Scientist: Which surface of this Bacillaceae SMI1/KNR4 family protein does the antibody Fv cover?

Colleague: An acidic patch, mostly loops, with aromatic side chains and a helical edge. All structures and binding outcomes here are computed predictions, not measurements.

Scientist: The target is MIHNGQRDEYIAVIENYTLLSLEEILYTWQTLKELLDGGEFEDFSEIEPIGPVKKEFWWNPRWISIATNGGGDDICIDLDPDEGGKIGKIITFWHDWEQREVIADSLEEWITATISHTDH

The starting design is VH: EVKLVESGGGLVQPGGSLRLSCATSGFAFGYRYMAWVRQPPGKALEWLAFIRDAYKGGTTDYSASVKGRFTISRDNSQSILYLQMNTLRAEDSATYYCARVMLGNYPLNYWGQGTLVTVSA VL: QVLMTQTPLSLPVSLGDQASISCRSSQSVLDSFGKSRLEWYLQKPGQSPKLLIYKESYRFSGVPDRFSGSGSGTDFTLKISRVEAEDLGVYYCFQTLHLPHTFGGGTKLEIK

Numbering is sequential along each chain. Binder residues are marked VH or VL; the others are the target's.

The first trial combines VH F27Q and Y31T in CDR-H1 with VL F33L in CDR-L1 and Y58R in CDR-L2. VH Phe27 grazes Glu40, VH Tyr31 rests on Leu35, VL Phe33 covers Glu48 and Trp97 through Gln99, and VL Tyr58 meets Ser45. What happens?

Colleague: It underperforms the start in silico and is dropped. VL Arg58 gains salt bridges to Glu46 and Glu48, and VL Leu33 keeps the same partners, but VH Thr31 loses Leu35. Lost packing may outweigh the new charge pairs.

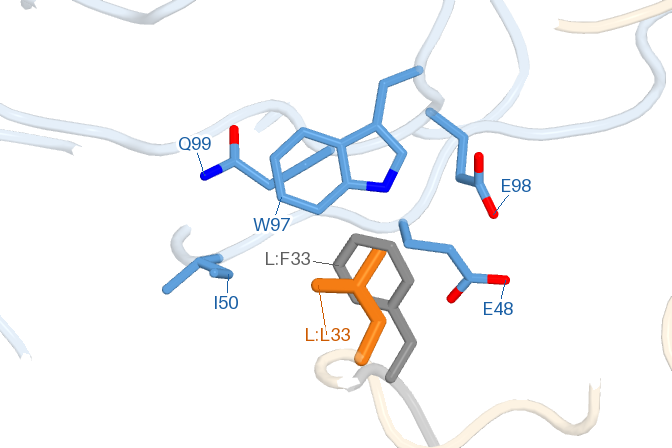
VL F33L near Glu48, Trp97 and Gln99, with old side chain gray, new orange and target residues blue. These views use one predicted model apiece and draw its polar contacts as dashes; some don't hold up in repeat predictions, and the text doesn't count them.

Scientist: What about VH L103P, N105P and Y106F in CDR-H3? VH Leu103 contacts Phe41 and Trp58, VH Asn105 brushes Asp96, and VH Tyr106 hydrogen-bonds to Glu98.

Colleague: The predicted effect is positive, making this the working design. The pose shifts: VH Pro103 meets Phe44, Trp58 and Asp96 and forms a backbone hydrogen bond with Ser45, while VH Phe106 lies against Asn4 and Asp96. The prolines may stiffen the loop in a suitable shape.

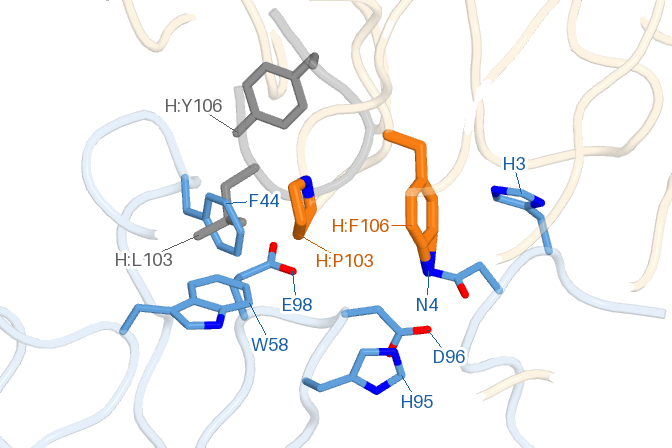
VH L103P and Y106F with Asn4, Phe44, Trp58 and Asp96.

Scientist: And VL F33L alone? That phenylalanine now touches Ile50, Trp97 and Gln99.

Colleague: It is predicted to bind better and is kept. Leucine gives up Ile50 but adds Glu48 and Glu98, so a smaller, branched hydrophobe seems to fit more closely.

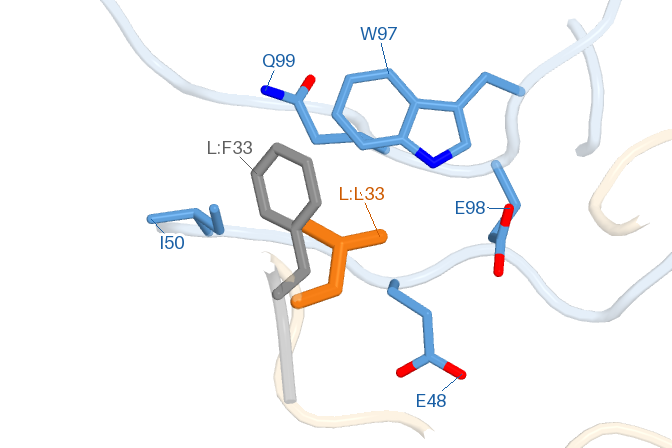
VL F33L among Glu48, Ile50, Trp97, Glu98 and Gln99.

Scientist: Take VH Y55W and K56R in CDR-H2, with VH M102Q and P103G. VH Tyr55 covers Gly71, Gly72 and His95, and VH Lys56 pairs with Asp73. VH Met102 and Pro103 both contact Phe44 and Ser45.

Colleague: The set is predicted to be strongly deleterious and is discarded. No reliable pose emerges to explain why, though glycine could loosen CDR-H3.

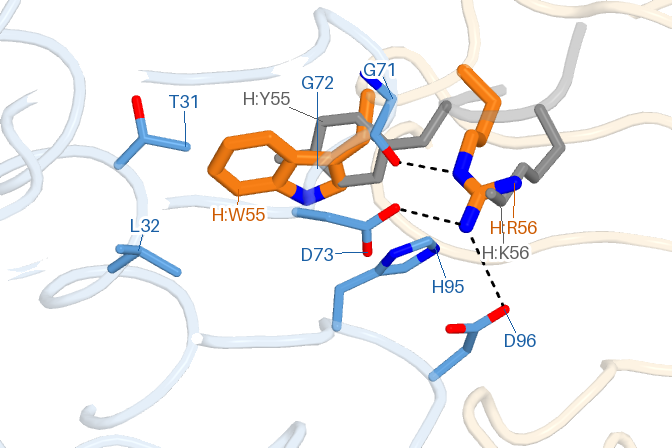
VH Y55W and K56R near Gly72, Asp73 and His95.

Scientist: Suppose we combine VH D53N, VH P103V and framework substitution VL Y54R. VH Asp53, in CDR-H2, hydrogen-bonds to His95, VH Pro103 leans on Phe44 and Trp58, and VL Tyr54 lies against Ser45.

Colleague: Predicted binding is far worse, so the working design stays. The pose is too uncertain to blame any one substitution.

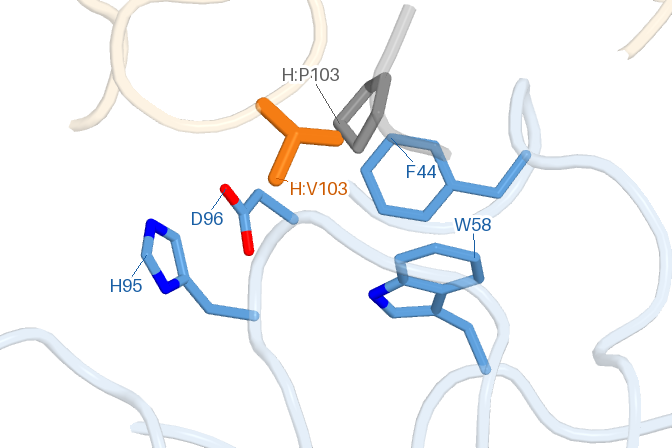
VH P103V beside Phe44 and Trp58.

Scientist: How do VH R100Y, VL R37E and VL F60L fare? VH Arg100 in CDR-H3 pairs with Asp43, VL Arg37 in CDR-L1 pairs with Glu98, and VL Phe60 in CDR-L2 touches Asp43.

Colleague: They underperform badly in silico and are dropped. There is no dependable pose, but removing two salt bridges and placing an acid near Glu98 plausibly clashes with this negative surface.

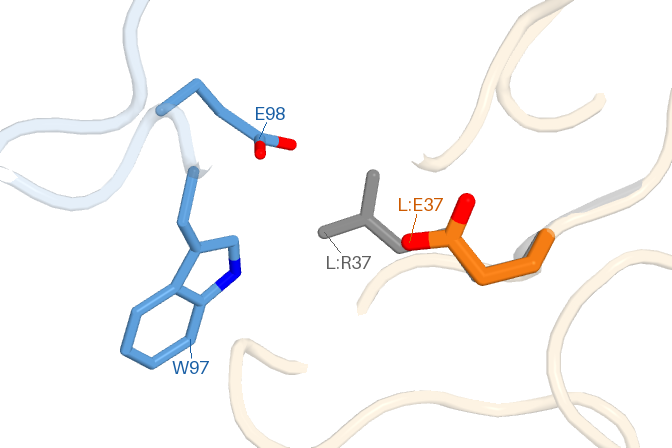
VL R37E near Trp97 and Glu98, overlaid on the earlier design's pose.

Scientist: What of VH Y31M? The tyrosine currently has no consistent contact.

Colleague: It is predicted to be neutral, and tyrosine stays. Methionine only skims Leu35, apparently too little to matter.

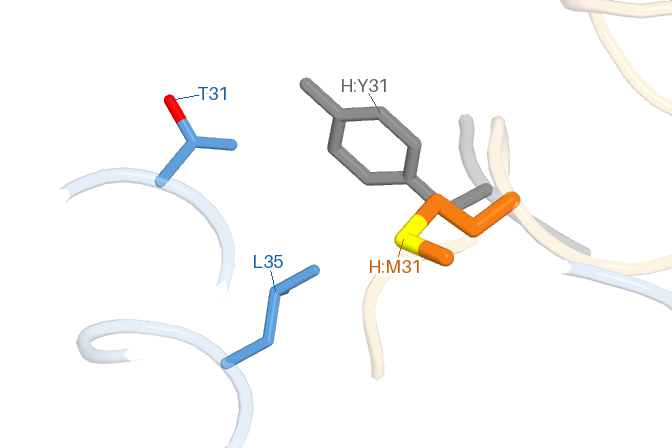
VH Y31M beside Thr31 and Leu35.

Scientist: Consider VH P105L with VL K35H in CDR-L1 and VL K55T in CDR-L2. VH Pro105 grazes Glu98. Both lysines pair with Glu48, and VL Lys55 also reaches Glu98, Ser45 and the Glu46 backbone.

Colleague: The predicted effect is sharply negative, and nothing is kept. No trustworthy pose results. Losing both positive charges beside the glutamates is a likely cause, though the proline may matter too.

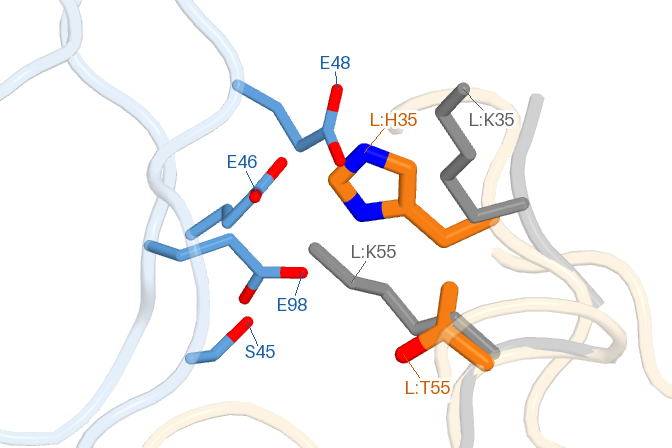
VL K35H and K55T near Ser45, Glu48 and Glu98, overlaid on the earlier design's pose.

Scientist: Now VH Y55W and M102Q come with VH P107A in CDR-H3 and VL L97F in CDR-L3. VH Tyr55 sits on Gly71, Gly72 and His95, and VH Met102 on Phe44 and Ser45. The other two make no lasting contact.

Colleague: This outperforms the working design in silico and replaces it. VH Trp55 spans Leu32, Leu35, Gly72 and His95, and VH Gln102 hydrogen-bonds to the Asp43 backbone. VH Ala107 remains uninvolved, and VL Phe97 just reaches Asn4. The larger ring covering the helix's leucines may help, but no substitution is isolated.

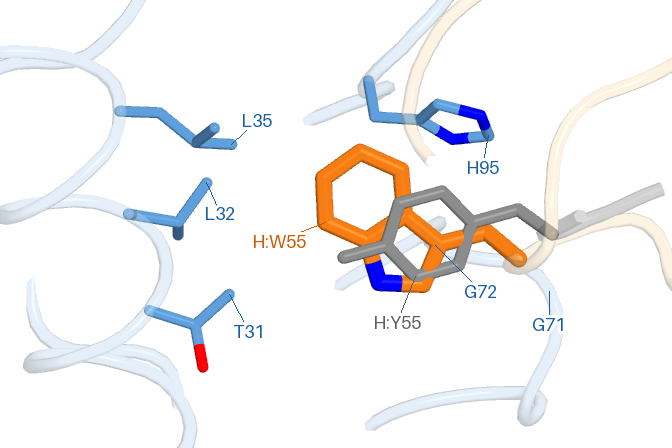
VH Y55W with Leu32, Leu35, Gly72 and His95.

Scientist: What if VH R32W in CDR-H1 joins VH W55Y and P103L? VH Arg32 pairs with Glu40 and Asp43 and touches Phe44. VH Trp55 has those helix contacts, and VH Pro103 rests on Phe44.

Colleague: That is predicted to bind much worse and is rejected. VH Trp32 hydrogen-bonds to Glu40 and, like VH Leu103, touches Phe44, but both salt bridges vanish. VH Tyr55 also misses the leucines. Either loss could contribute.

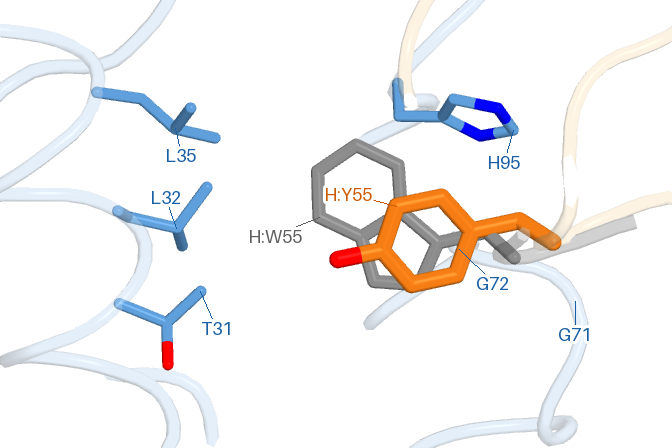
VH W55Y near Leu32, Leu35, Gly71 and His95.

Scientist: And VH R32G alone, replacing that arginine between Glu40 and Asp43?

Colleague: It underperforms in silico, so arginine stays. Glycine makes no stable contact. Like tryptophan, it lacks the charge these acids seem to favor.

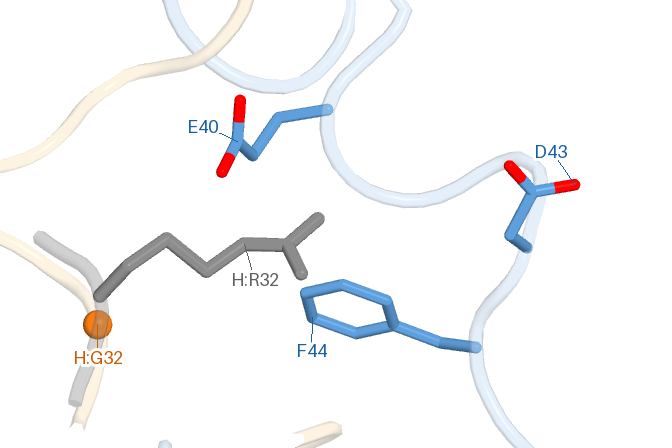
VH R32G beside Glu40, Asp43 and Phe44.

Scientist: What about VH Q102Y, where glutamine bonds to the Asp43 backbone?

Colleague: It is predicted to be deleterious, and glutamine remains. Tyrosine keeps that bond, adds another to the Ser45 backbone and lies against Phe44. However, VL Lys55 loses its hydrogen bonds to Ser45 and Glu46, and VH Pro105 leaves Ser45. The ring may disturb its neighbors.

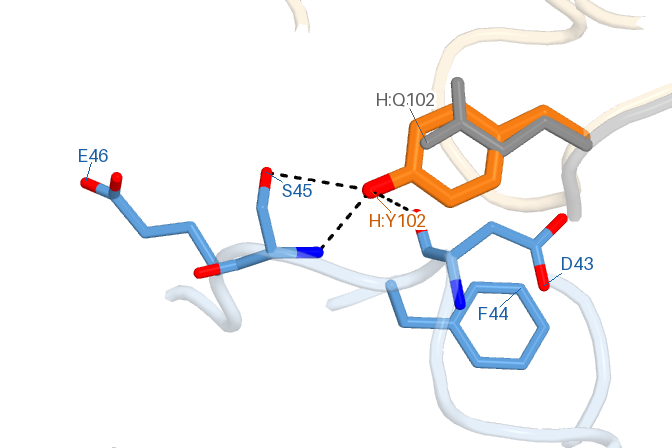
VH Q102Y with Asp43, Phe44, Ser45 and Glu46.

Scientist: Take VH Q102P with VL R37Y and Y58R. VH Gln102 holds the Asp43 backbone, VL Arg37 pairs with Glu98, and VL Tyr58 skims Glu46 and Glu48.

Colleague: The predicted effect is strongly negative, so these are left out. VH Pro102 touches Phe44 but cannot donate a hydrogen bond, and VL Tyr37 forfeits the salt bridge. VL Arg58 pairs with Glu48, apparently without compensating.

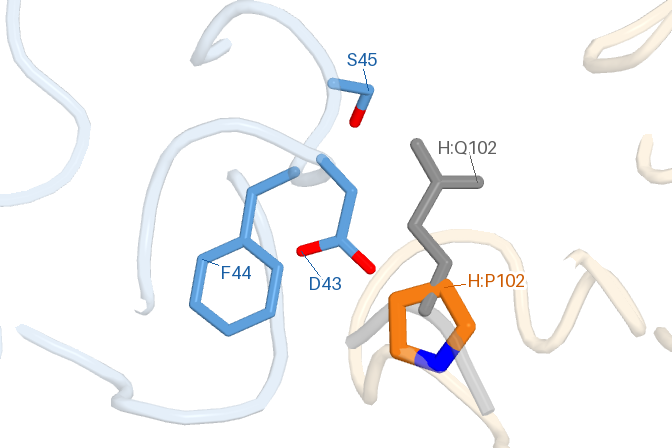
VH Q102P near Asp43, Phe44 and Ser45.

Scientist: And VH Y31W, P103I and F106D? VH Tyr31 now covers Thr31 and Leu35, VH Pro103 meets Phe44, and VH Phe106 brushes Asn4 and Asp96.

Colleague: They are predicted to bind worse and are dropped. VH Trp31 keeps only Leu35, VH Ile103 moves to Trp58 and Ser45, and VH Asp106 makes no lasting contact. VH Gly104 loses its backbone bond with Asp96, suggesting a less suitable loop shape.

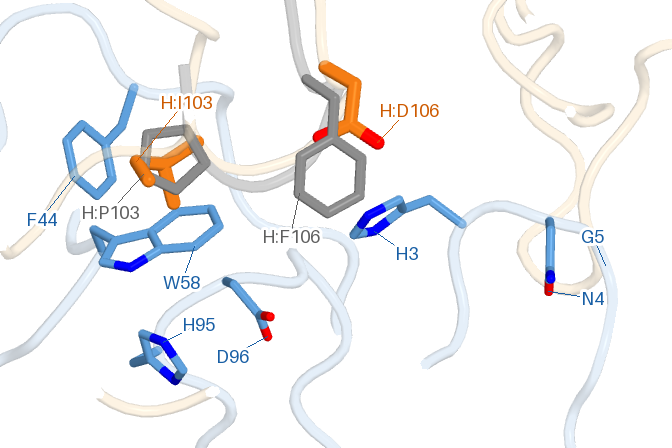
VH P103I and F106D with Asn4, Phe44, Trp58 and Asp96.

Scientist: Which design comes out best?

Colleague: The one carrying VH Y55W, M102Q, L103P, N105P, Y106F and P107A, plus VL F33L and L97F. It is predicted to bind far better than the start, with a confidently modelled interface.

Its sequence is VH: EVKLVESGGGLVQPGGSLRLSCATSGFAFGYRYMAWVRQPPGKALEWLAFIRDAWKGGTTDYSASVKGRFTISRDNSQSILYLQMNTLRAEDSATYYCARVQPGPFALNYWGQGTLVTVSA VL: QVLMTQTPLSLPVSLGDQASISCRSSQSVLDSLGKSRLEWYLQKPGQSPKLLIYKESYRFSGVPDRFSGSGSGTDFTLKISRVEAEDLGVYYCFQTFHLPHTFGGGTKLEIK

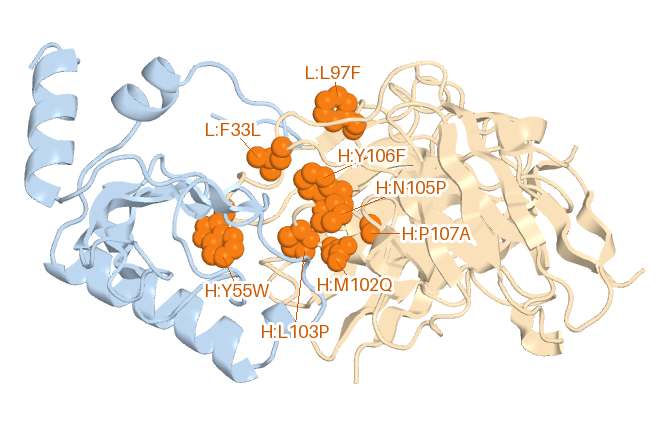
The whole final complex, target pale blue and binder pale orange, with side chains differing from the start as orange spheres.

Scientist: So what does this target want?

Colleague: The predictions favor positive charges facing its acids: VH Arg32 at Glu40 and Asp43, VH Arg100 at Asp43, VH Lys56 at Asp73, and VL Lys35, Arg37 and Lys55 at Glu48 and Glu98. They also favor a compact hydrophobe at VL 33 against Trp97, a large aromatic at VH 55 over the helix's leucines, a slim hydrogen-bond donor at VH 102, and prolines at VH 103 and 105 beside Phe44 and Ser45. Only VH 32, VH 102 and VL 33 have support from single substitutions; the rest is inferred from combinations.

They argue against removing those charges, placing acids near the target's own, or putting tyrosine at VH 102, where extra contacts come at the expense of neighboring ones.